A minibinder against Veillonellaceae aspartate racemase

The binder covers a mixed surface on aspartate racemase from Veillonellaceae. At one side lies a helix rich in lysine, arginine and glutamate. At the other, loops and a strand expose nonpolar side chains and backbone groups, bordered by further charges.

Target sequence: MKKLGLIGGIGPESTLLYYKKITERVYKRENLFPPLLIESLDVHRVLSYCGQKDYAGLTAYLDKGITNLVAGGAQVVAMTGNTPHIVFDKLSEKSHVPLVSSVAVTAHYVAEQGLKRPLLLGTLFTMREDFFKKAFRDKGIEAIVPEEADQLKVHKFIEKELEAGSITETAQKYFSNLVEEMIGSHHIDTLILGCTELPILFKTMNISVPVVDVTDVHVEALIKAVTE

The 82-residue binder meets this surface with two helices and the loop between them.

Starting binder sequence: MTREELLAEIERKKEEFARFLERLAEARAEVERLARAEGPFDTPEERALIAWRGQQLGQFKPVRERNFREEIAEIERQLARL

Predicted starting complex, target first:
């Protein structure tokens, strides 16, 4: 099994989820614990670079972490957050080992399933910026996001309620109504959950199309990359 | 597109759908194995997430079948216009 390196701390809860999912599945399949490194960085610095649109600074910050992981013997590297994928191409150009993109593997997975009209939900940055939608376009798929007013509401629910671990009837009603309305009006055939908080909510609900958790797809791709 | 090209496209779509059904069956069997295995984080929350994954896999089939039927119907409409 190849050594996996994770750029973590961007955010910390997401990194814990990656560690838990990878360790759990490898143990259940192979009866061993995977060789794993975590370079824990500062999410506030990542968000500051993104807020300033200082993508050269962001690239340098993340590349330093990748370099440390490679020096520690990592043979495959991934980032435990979707936001930093805005600089993924630059990081991939610099890397001496394979980087596995959460965004690219999700787009590939949706294409493999023969699905054509994904609705993307996530943070405001994920829904507003083009990097995730571009990954779908590279597969000939047009990813759909809510209108701006609903993007702001989705983001606010994530920040104020879901990050605190709360599942409220208000959030359930809002997300159910939004998603089912968009399924009807935009012919959505799958829902993409682009942050780690959304599956906690959506597992309590019945949605009329299959739901895809980006973290889950990314974890499977990482396990495949270190076992093949 | 020519008649031969459209007929070949129908056969390619049928092969893709057959492979999808095979991969779906394999994925569902894997989720069942993971649900039965003991692991270091065997909590009610983890068991619920595994069950939810299995439910989501089950929802791919009817949606993919609809997409497949629509794709075939469109190609058949093009053939009818030749």
């Amino acid at each position: 099994m190849k050594k996996l390196g994770l750029i973590g701390g961007i955010g910390p809860e997401s990194t814990l989820l990656y560690y838990k999912k990878i360790t759990e599945r490898v143990y259940k399949r192979e009866n061993l614990f995977p060789p794993l490194l975590i370079e824990s960085l500062d999410v506030h610095r990542v968000l500051s670079y993104c807020g300033q649109k200082d993508y050269a600074g962001l690239t340098a910050y993340l590349d330093k972490g990748i370099t440390n992981l490679v020096a520690g013997g990592a043979q495959v590297v991934a980032m435990t957050g979707n936001t930093p994928h805005i600089v993924f191409d630059k990081l991939s150009e610099k890397s001496h080992v394979p980087l596995v993109s959460s965004v690219a593997v999700t787009a590939h997975y949706v294409a493999e399933q023969g699905l054509k009209r994904p609705l993307l939900l996530g943070t405001l940055f994920t829904m507003r910026e083009d990097f995730f939608k571009k990954a779908f376009r590279d597969k000939g798929i047009e990813a759909i996001v809510p209108e701006e007013a609903d993007q702001l509401k989705v983001h606010k629910f994530i920040e104020k309620e879901l990050e605190a671990g709360s599942i409220t009837e208000t959030a359930q009603k809002y997300f159910s109504n939004l998603v089912e309305e968009m399924i009807g009006s935009h012919h959505i055939d799958t829902l993409i959950l682009g942050c780690t908080e959304l599956p906690i909510l959506f597992k309590t609900m019945n949605i009329s199309v299959p739901v895809v958790d980006v973290t889950d797809v990314h974890v499977e791709a990482l396990i495949k990359a270190v076992t093949e | 597109m020519t008649r031969e090209e459209l007929l070949a496209e129908i056969e390619r779509k049928k092969e893709e759908f057959a492979r999808f059904l095979e991969r779906l069956a394999e994925a569902r069997a894997e989720v069942e194995r993971l649900a039965r295995a003991e692991g270091p984080f065997d909590t009610p929350e983890e068991r619920a997430l595994i069950a939810w994954r299995g439910q989501q896999l089950g929802q791919f089939k009817p949606v993919r079948e609809r997409n497949f039927r629509e794709e075939i119907a469109e190609i058949e409409r093009q053939l009818a216009r030749l």

All structures and outcomes here come from computation, and none has been measured. Each candidate makes one or more swaps in the template, the best binder design so far.

1. F60I replaces Phe60, which reaches from the binder's second helix to target Tyr109, Gln113, Leu115, Pro210 and Val212. Predicted affinity is essentially unchanged, and the template stays. Ile60 touches only Pro210 of that group, suggesting that the ring's wider reach is dispensable.

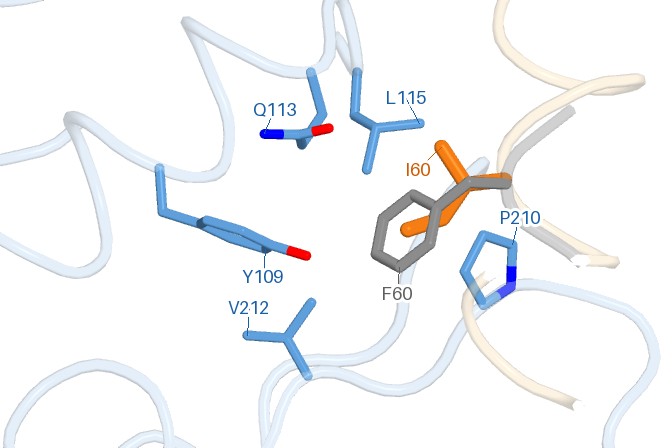
F60I beside target Tyr109, Gln113, Leu115, Pro210 and Val212, with the old side chain gray, the new one orange and target residues blue. Dashes in these pictures mark polar contacts in a single prediction; the text follows the consensus of the predictions, so the two can differ.

2. W52V and V63I both alter the second helix. Trp52 rests against target Pro199, Phe202, Lys203 and Val211, and Val63 against target Leu115, Asp189 and Pro210. The pair brings a large predicted loss and is dropped. The binder can no longer be placed reliably. Removal of the broad indole is a plausible cause, though the swaps are not separated.

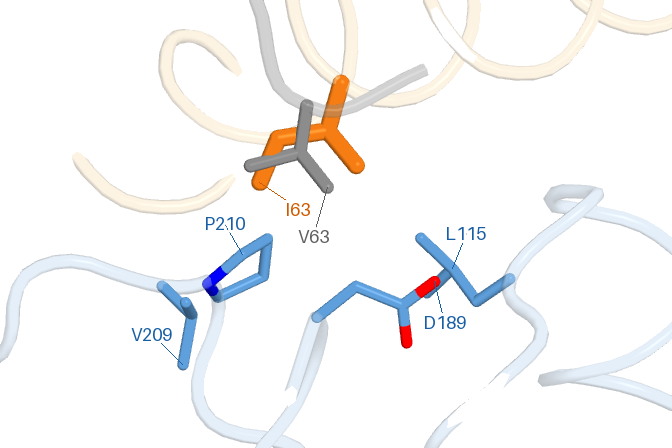
V63I with target Leu115, Asp189, Val209 and Pro210.

3. A37G changes a loop alanine touching target Lys28, while E46Q changes a second-helix glutamate paired with target Lys20. Together they are expected to reduce affinity sharply, and neither is kept. No dependable bound arrangement emerges. A looser loop, a missing charge pair or both could be responsible.

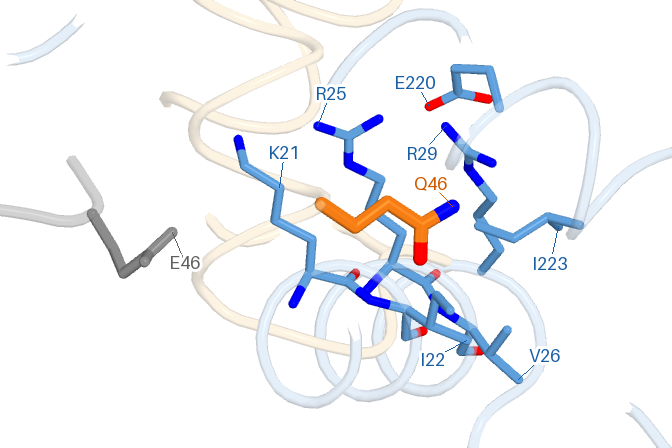
E46Q, laid onto the earlier design's pose, near target Lys21, Arg25, Arg29 and Glu220.

4. R53F replaces a second-helix arginine that forms salt bridges with target Asp216 and Glu220, close to the like charge of target Arg25. A predicted loss leaves the template in place. Phe53 only grazes Asp216, so the salt bridges probably outweigh any repulsion the arginine suffers.

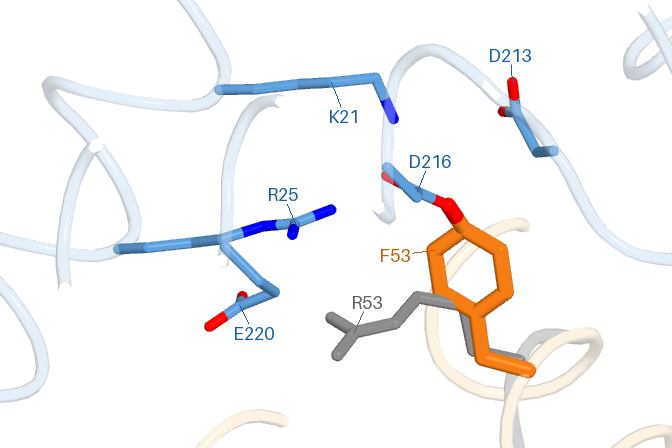
R53F among target Lys21, Arg25, Asp213, Asp216 and Glu220.

5. A37F enlarges the loop residue against target Lys28. With it, R64L replaces a second-helix arginine that touches target Gly114 and hydrogen-bonds to the backbone of target Gln113. The predicted loss is large, and both are discarded. Phe37 contacts Lys28 and adds a backbone hydrogen bond to it, while Leu64 keeps Gly114 but loses the bond to Gln113. Binder Lys13 also approaches target Lys116. The lost bond and this repulsion may contribute, but neither swap can be blamed alone.

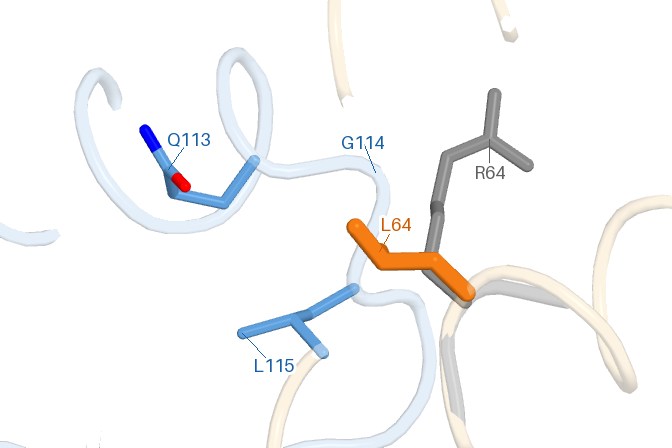
R64L beside target Gln113, Gly114 and Leu115.

6. E71F exchanges a second-helix glutamate that lies against target Lys116 in a salt bridge. The swap is expected to reduce affinity and is not adopted. Phe71 finds no stable partner, and binder Phe20 and Arg23 lose their contacts with target Gln113 and Glu112, respectively. The charge pair may help hold this edge of the interface down.

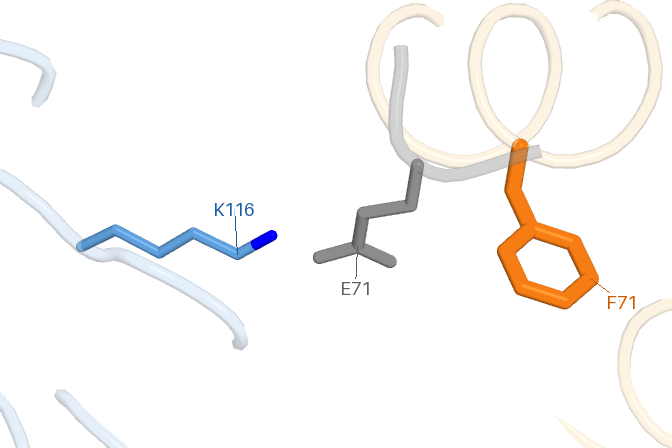
E71F near target Lys116.

7. L49D and N67Q lie far apart on the second helix. Leu49 only brushes target Lys203, while Asn67 hydrogen-bonds to target Asp189 and the Gly114 backbone. The result is a predicted gain, and this candidate becomes the template. Asp49 forms salt bridges with target Lys21 and Lys203, despite the nearby negative charge of target Asp216. Gln67 retains only the bond to Asp189. An acid between two lysines is an appealing explanation, although the gain belongs to the pair.

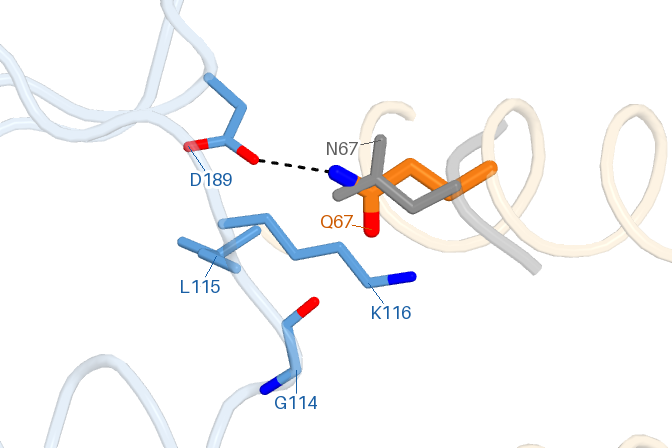
N67Q with target Gly114, Leu115, Lys116 and Asp189.

8. W52Q replaces the tryptophan, which in this template lies against target Lys203 and Val211. Predicted affinity falls steeply, so Trp52 stays. Gln52 reaches only Lys203, and binder Gln56 loses its hydrogen bond to the Val211 backbone. In line with the candidate carrying valine here, a large aromatic face seems to seat this stretch of helix.

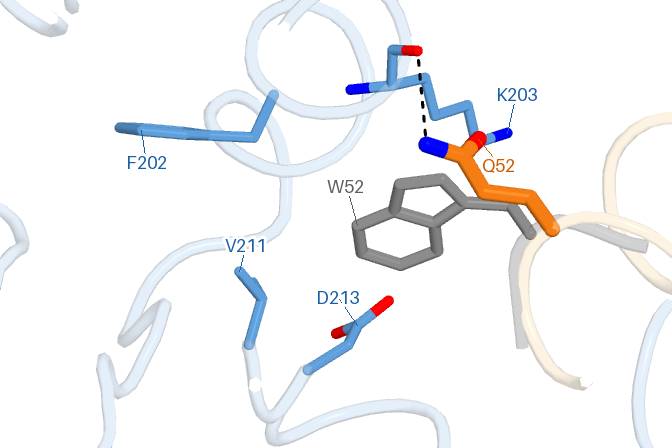
W52Q with target Phe202, Lys203, Val211 and Asp213.

9. F60W enlarges the ring that now touches target Tyr109, Gln113, Leu115 and Pro210. A large predicted loss rules it out. Trp60 keeps those partners and adds target Val212, yet binder Leu34, Arg53 and Gln59 lose packing against target Arg29, Asp216 and Val209, respectively. The extra bulk may fit locally only by shifting the rest of the binder.

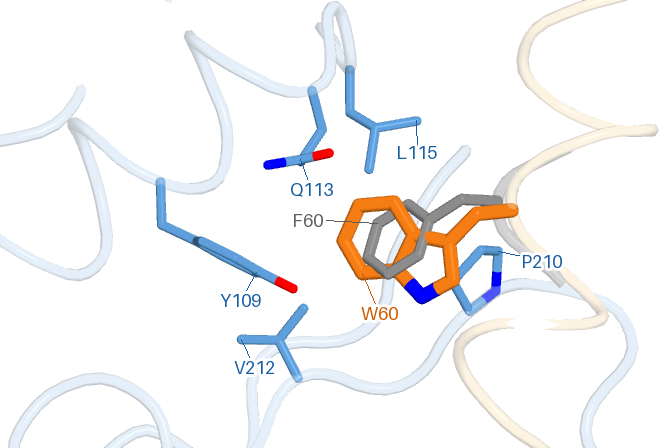
F60W among target Tyr109, Gln113, Leu115, Pro210 and Val212.

10. P40S replaces the loop proline nestled against target Glu24, Tyr27 and Phe33, and Q67S shortens the side chain bonded to target Asp189. This candidate is expected to reduce affinity greatly and is set aside. Ser40 retains only Tyr27, and Ser67 scarcely reaches target Gly114. Binder Phe41 changes some partners, while binder Leu34 and Ala37 lose contacts with target Lys28. Proline's rigidity may organize the loop, but the lost bond to Asp189 could also matter.

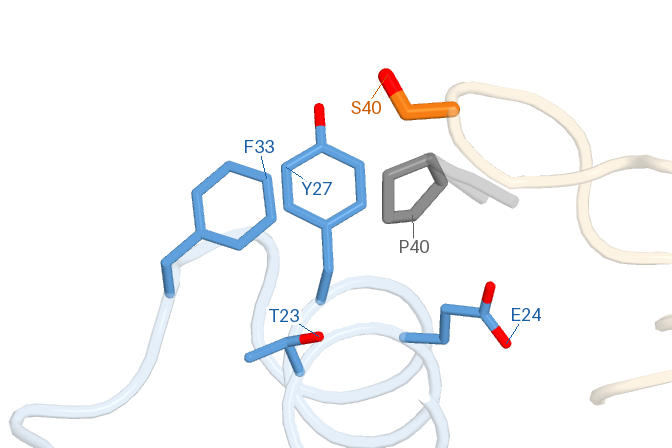
P40S beside target Thr23, Glu24, Tyr27 and Phe33.

11. R53K and Q56Y alter neighboring turns of the second helix. Arg53 touches target Asp216 and pairs with target Glu220, while Gln56 rests on target Val211 and bonds to its backbone. The template is retained after a large predicted loss. Lys53 keeps the salt bridge but leaves Asp216, and Tyr56 bonds to Asp216 instead of Val211. Preserving charge and substituting another hydrogen bond apparently cannot replace the original geometry, though each swap's share is unknown.

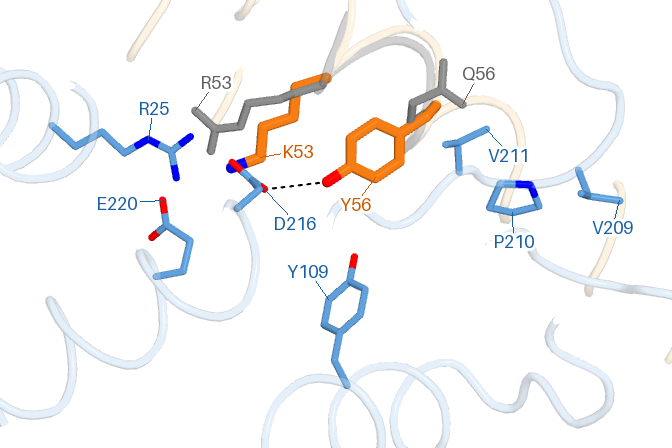
R53K and Q56Y near target Arg25, Val211, Asp216 and Glu220.

12. F60I is now made alongside Asp49 and Gln67, replacing the ring against target Tyr109, Gln113, Leu115 and Pro210. Here it is expected to enhance affinity, and it enters the template. Ile60 touches Gln113 and Pro210. Binder Val63 gains contact with Leu115 and binder Gln67 bonds to the target's Gly114 backbone, while binder Lys13 leaves the like charge of target Lys116. Some other contacts lapse. A smaller side chain may let its neighbors settle, but since the same swap was neutral earlier, the benefit appears to depend on Asp49, Gln67 or both.

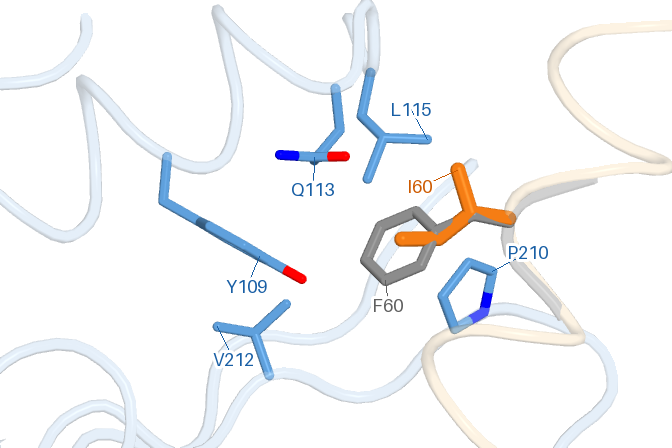
F60I with target Tyr109, Gln113, Leu115, Pro210 and Val212.

13. L34E changes a first-helix leucine that touches target Lys28 and Arg29 and bonds to Lys28 through its own backbone. Neither gain nor loss is predicted, and leucine remains. Glu34 keeps the backbone bond and pairs with Arg29, but the packing disappears, as does the bridge from binder Arg53 to target Glu220. These effects may cancel.

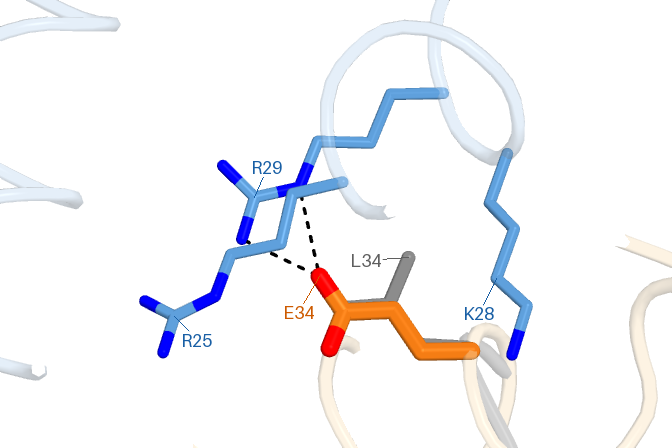
L34E near target Arg25, Lys28 and Arg29.

14. L34E, at the leucine against target Lys28 and Arg29, is combined with Q59K. Gln59, on the second helix, touches target Pro210 and bonds to the backbone of target Ile207. Expected affinity stays about level, so neither is carried forward. Glu34 again pairs with Arg29, and Lys59 adds a hydrogen bond to target Asn206 and contact with target Val209. Binder Arg53 again loses target Glu220, perhaps offsetting these additions.

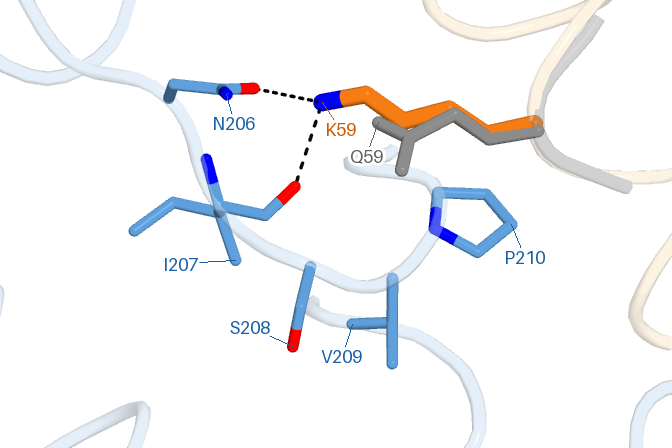
Q59K along target Asn206, Ile207, Ser208, Val209 and Pro210.

15. Q59K alone replaces the glutamine that meets target Pro210 and the Ile207 backbone. The prediction is for little change, and the template stands. Lys59 preserves both interactions and also touches target Val209. The contacts do not explain why that addition brings no benefit.

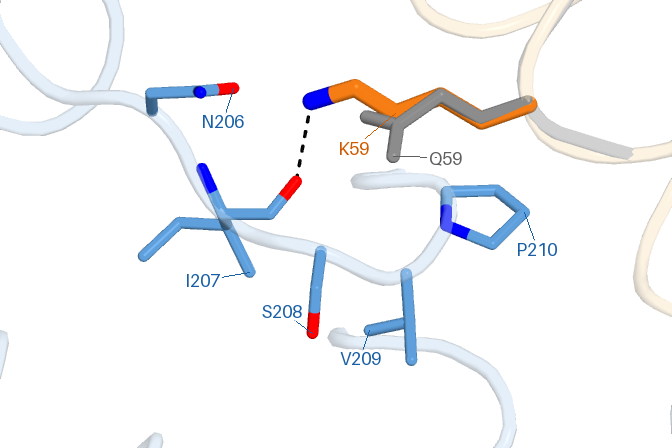
Q59K beside the target segment from Asn206 to Pro210.

The best design overall is candidate 12, which carries L49D, N67Q and F60I and is predicted to bind more strongly than the starting design.

Final binder sequence: MTREELLAEIERKKEEFARFLERLAEARAEVERLARAEGPFDTPEERADIAWRGQQLGQIKPVRERQFREEIAEIERQLARL

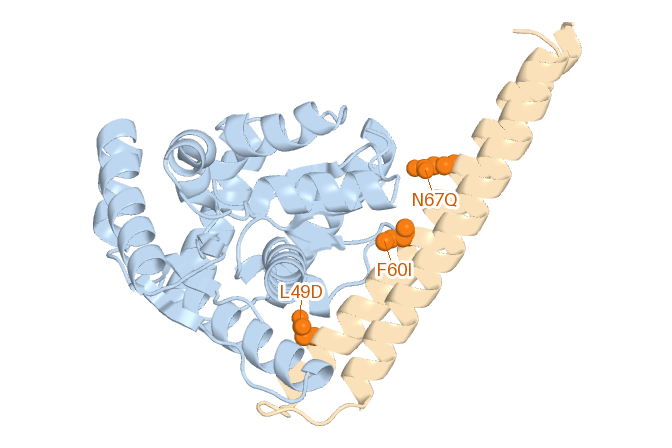
The whole final complex, with the target pale blue, the binder pale orange and side chains that differ from the start as orange spheres.

The predictions favor an interface carried largely by the binder's second helix. It needs a broad aromatic at position 52 against target Lys203 and Val211, and compact nonpolar residues suit positions 60 and 63 around target Pro210. Favored charges complement their surroundings: Arg53 faces target Asp216 and Glu220, and Asp49, introduced together with Gln67, sits between target Lys21 and Lys203. Binder Gln56, Arg64 and Gln67 supply hydrogen bonds to the target backbone, while Pro40 and Phe41 in the binder's loop cover the target helix around Glu24.

The predictions disfavor shrinking Trp52, placing tryptophan at 60, or replacing Arg53 or Glu71 with phenylalanine. Changes at binder positions 37, 40, 46, 56, 63 and 64, and serine at 67, warrant caution, although they fare poorly only as members of pairs and are never tested alone. Positions 34 and 59 tolerate glutamate and lysine, respectively, but their new contacts bring no predicted gain.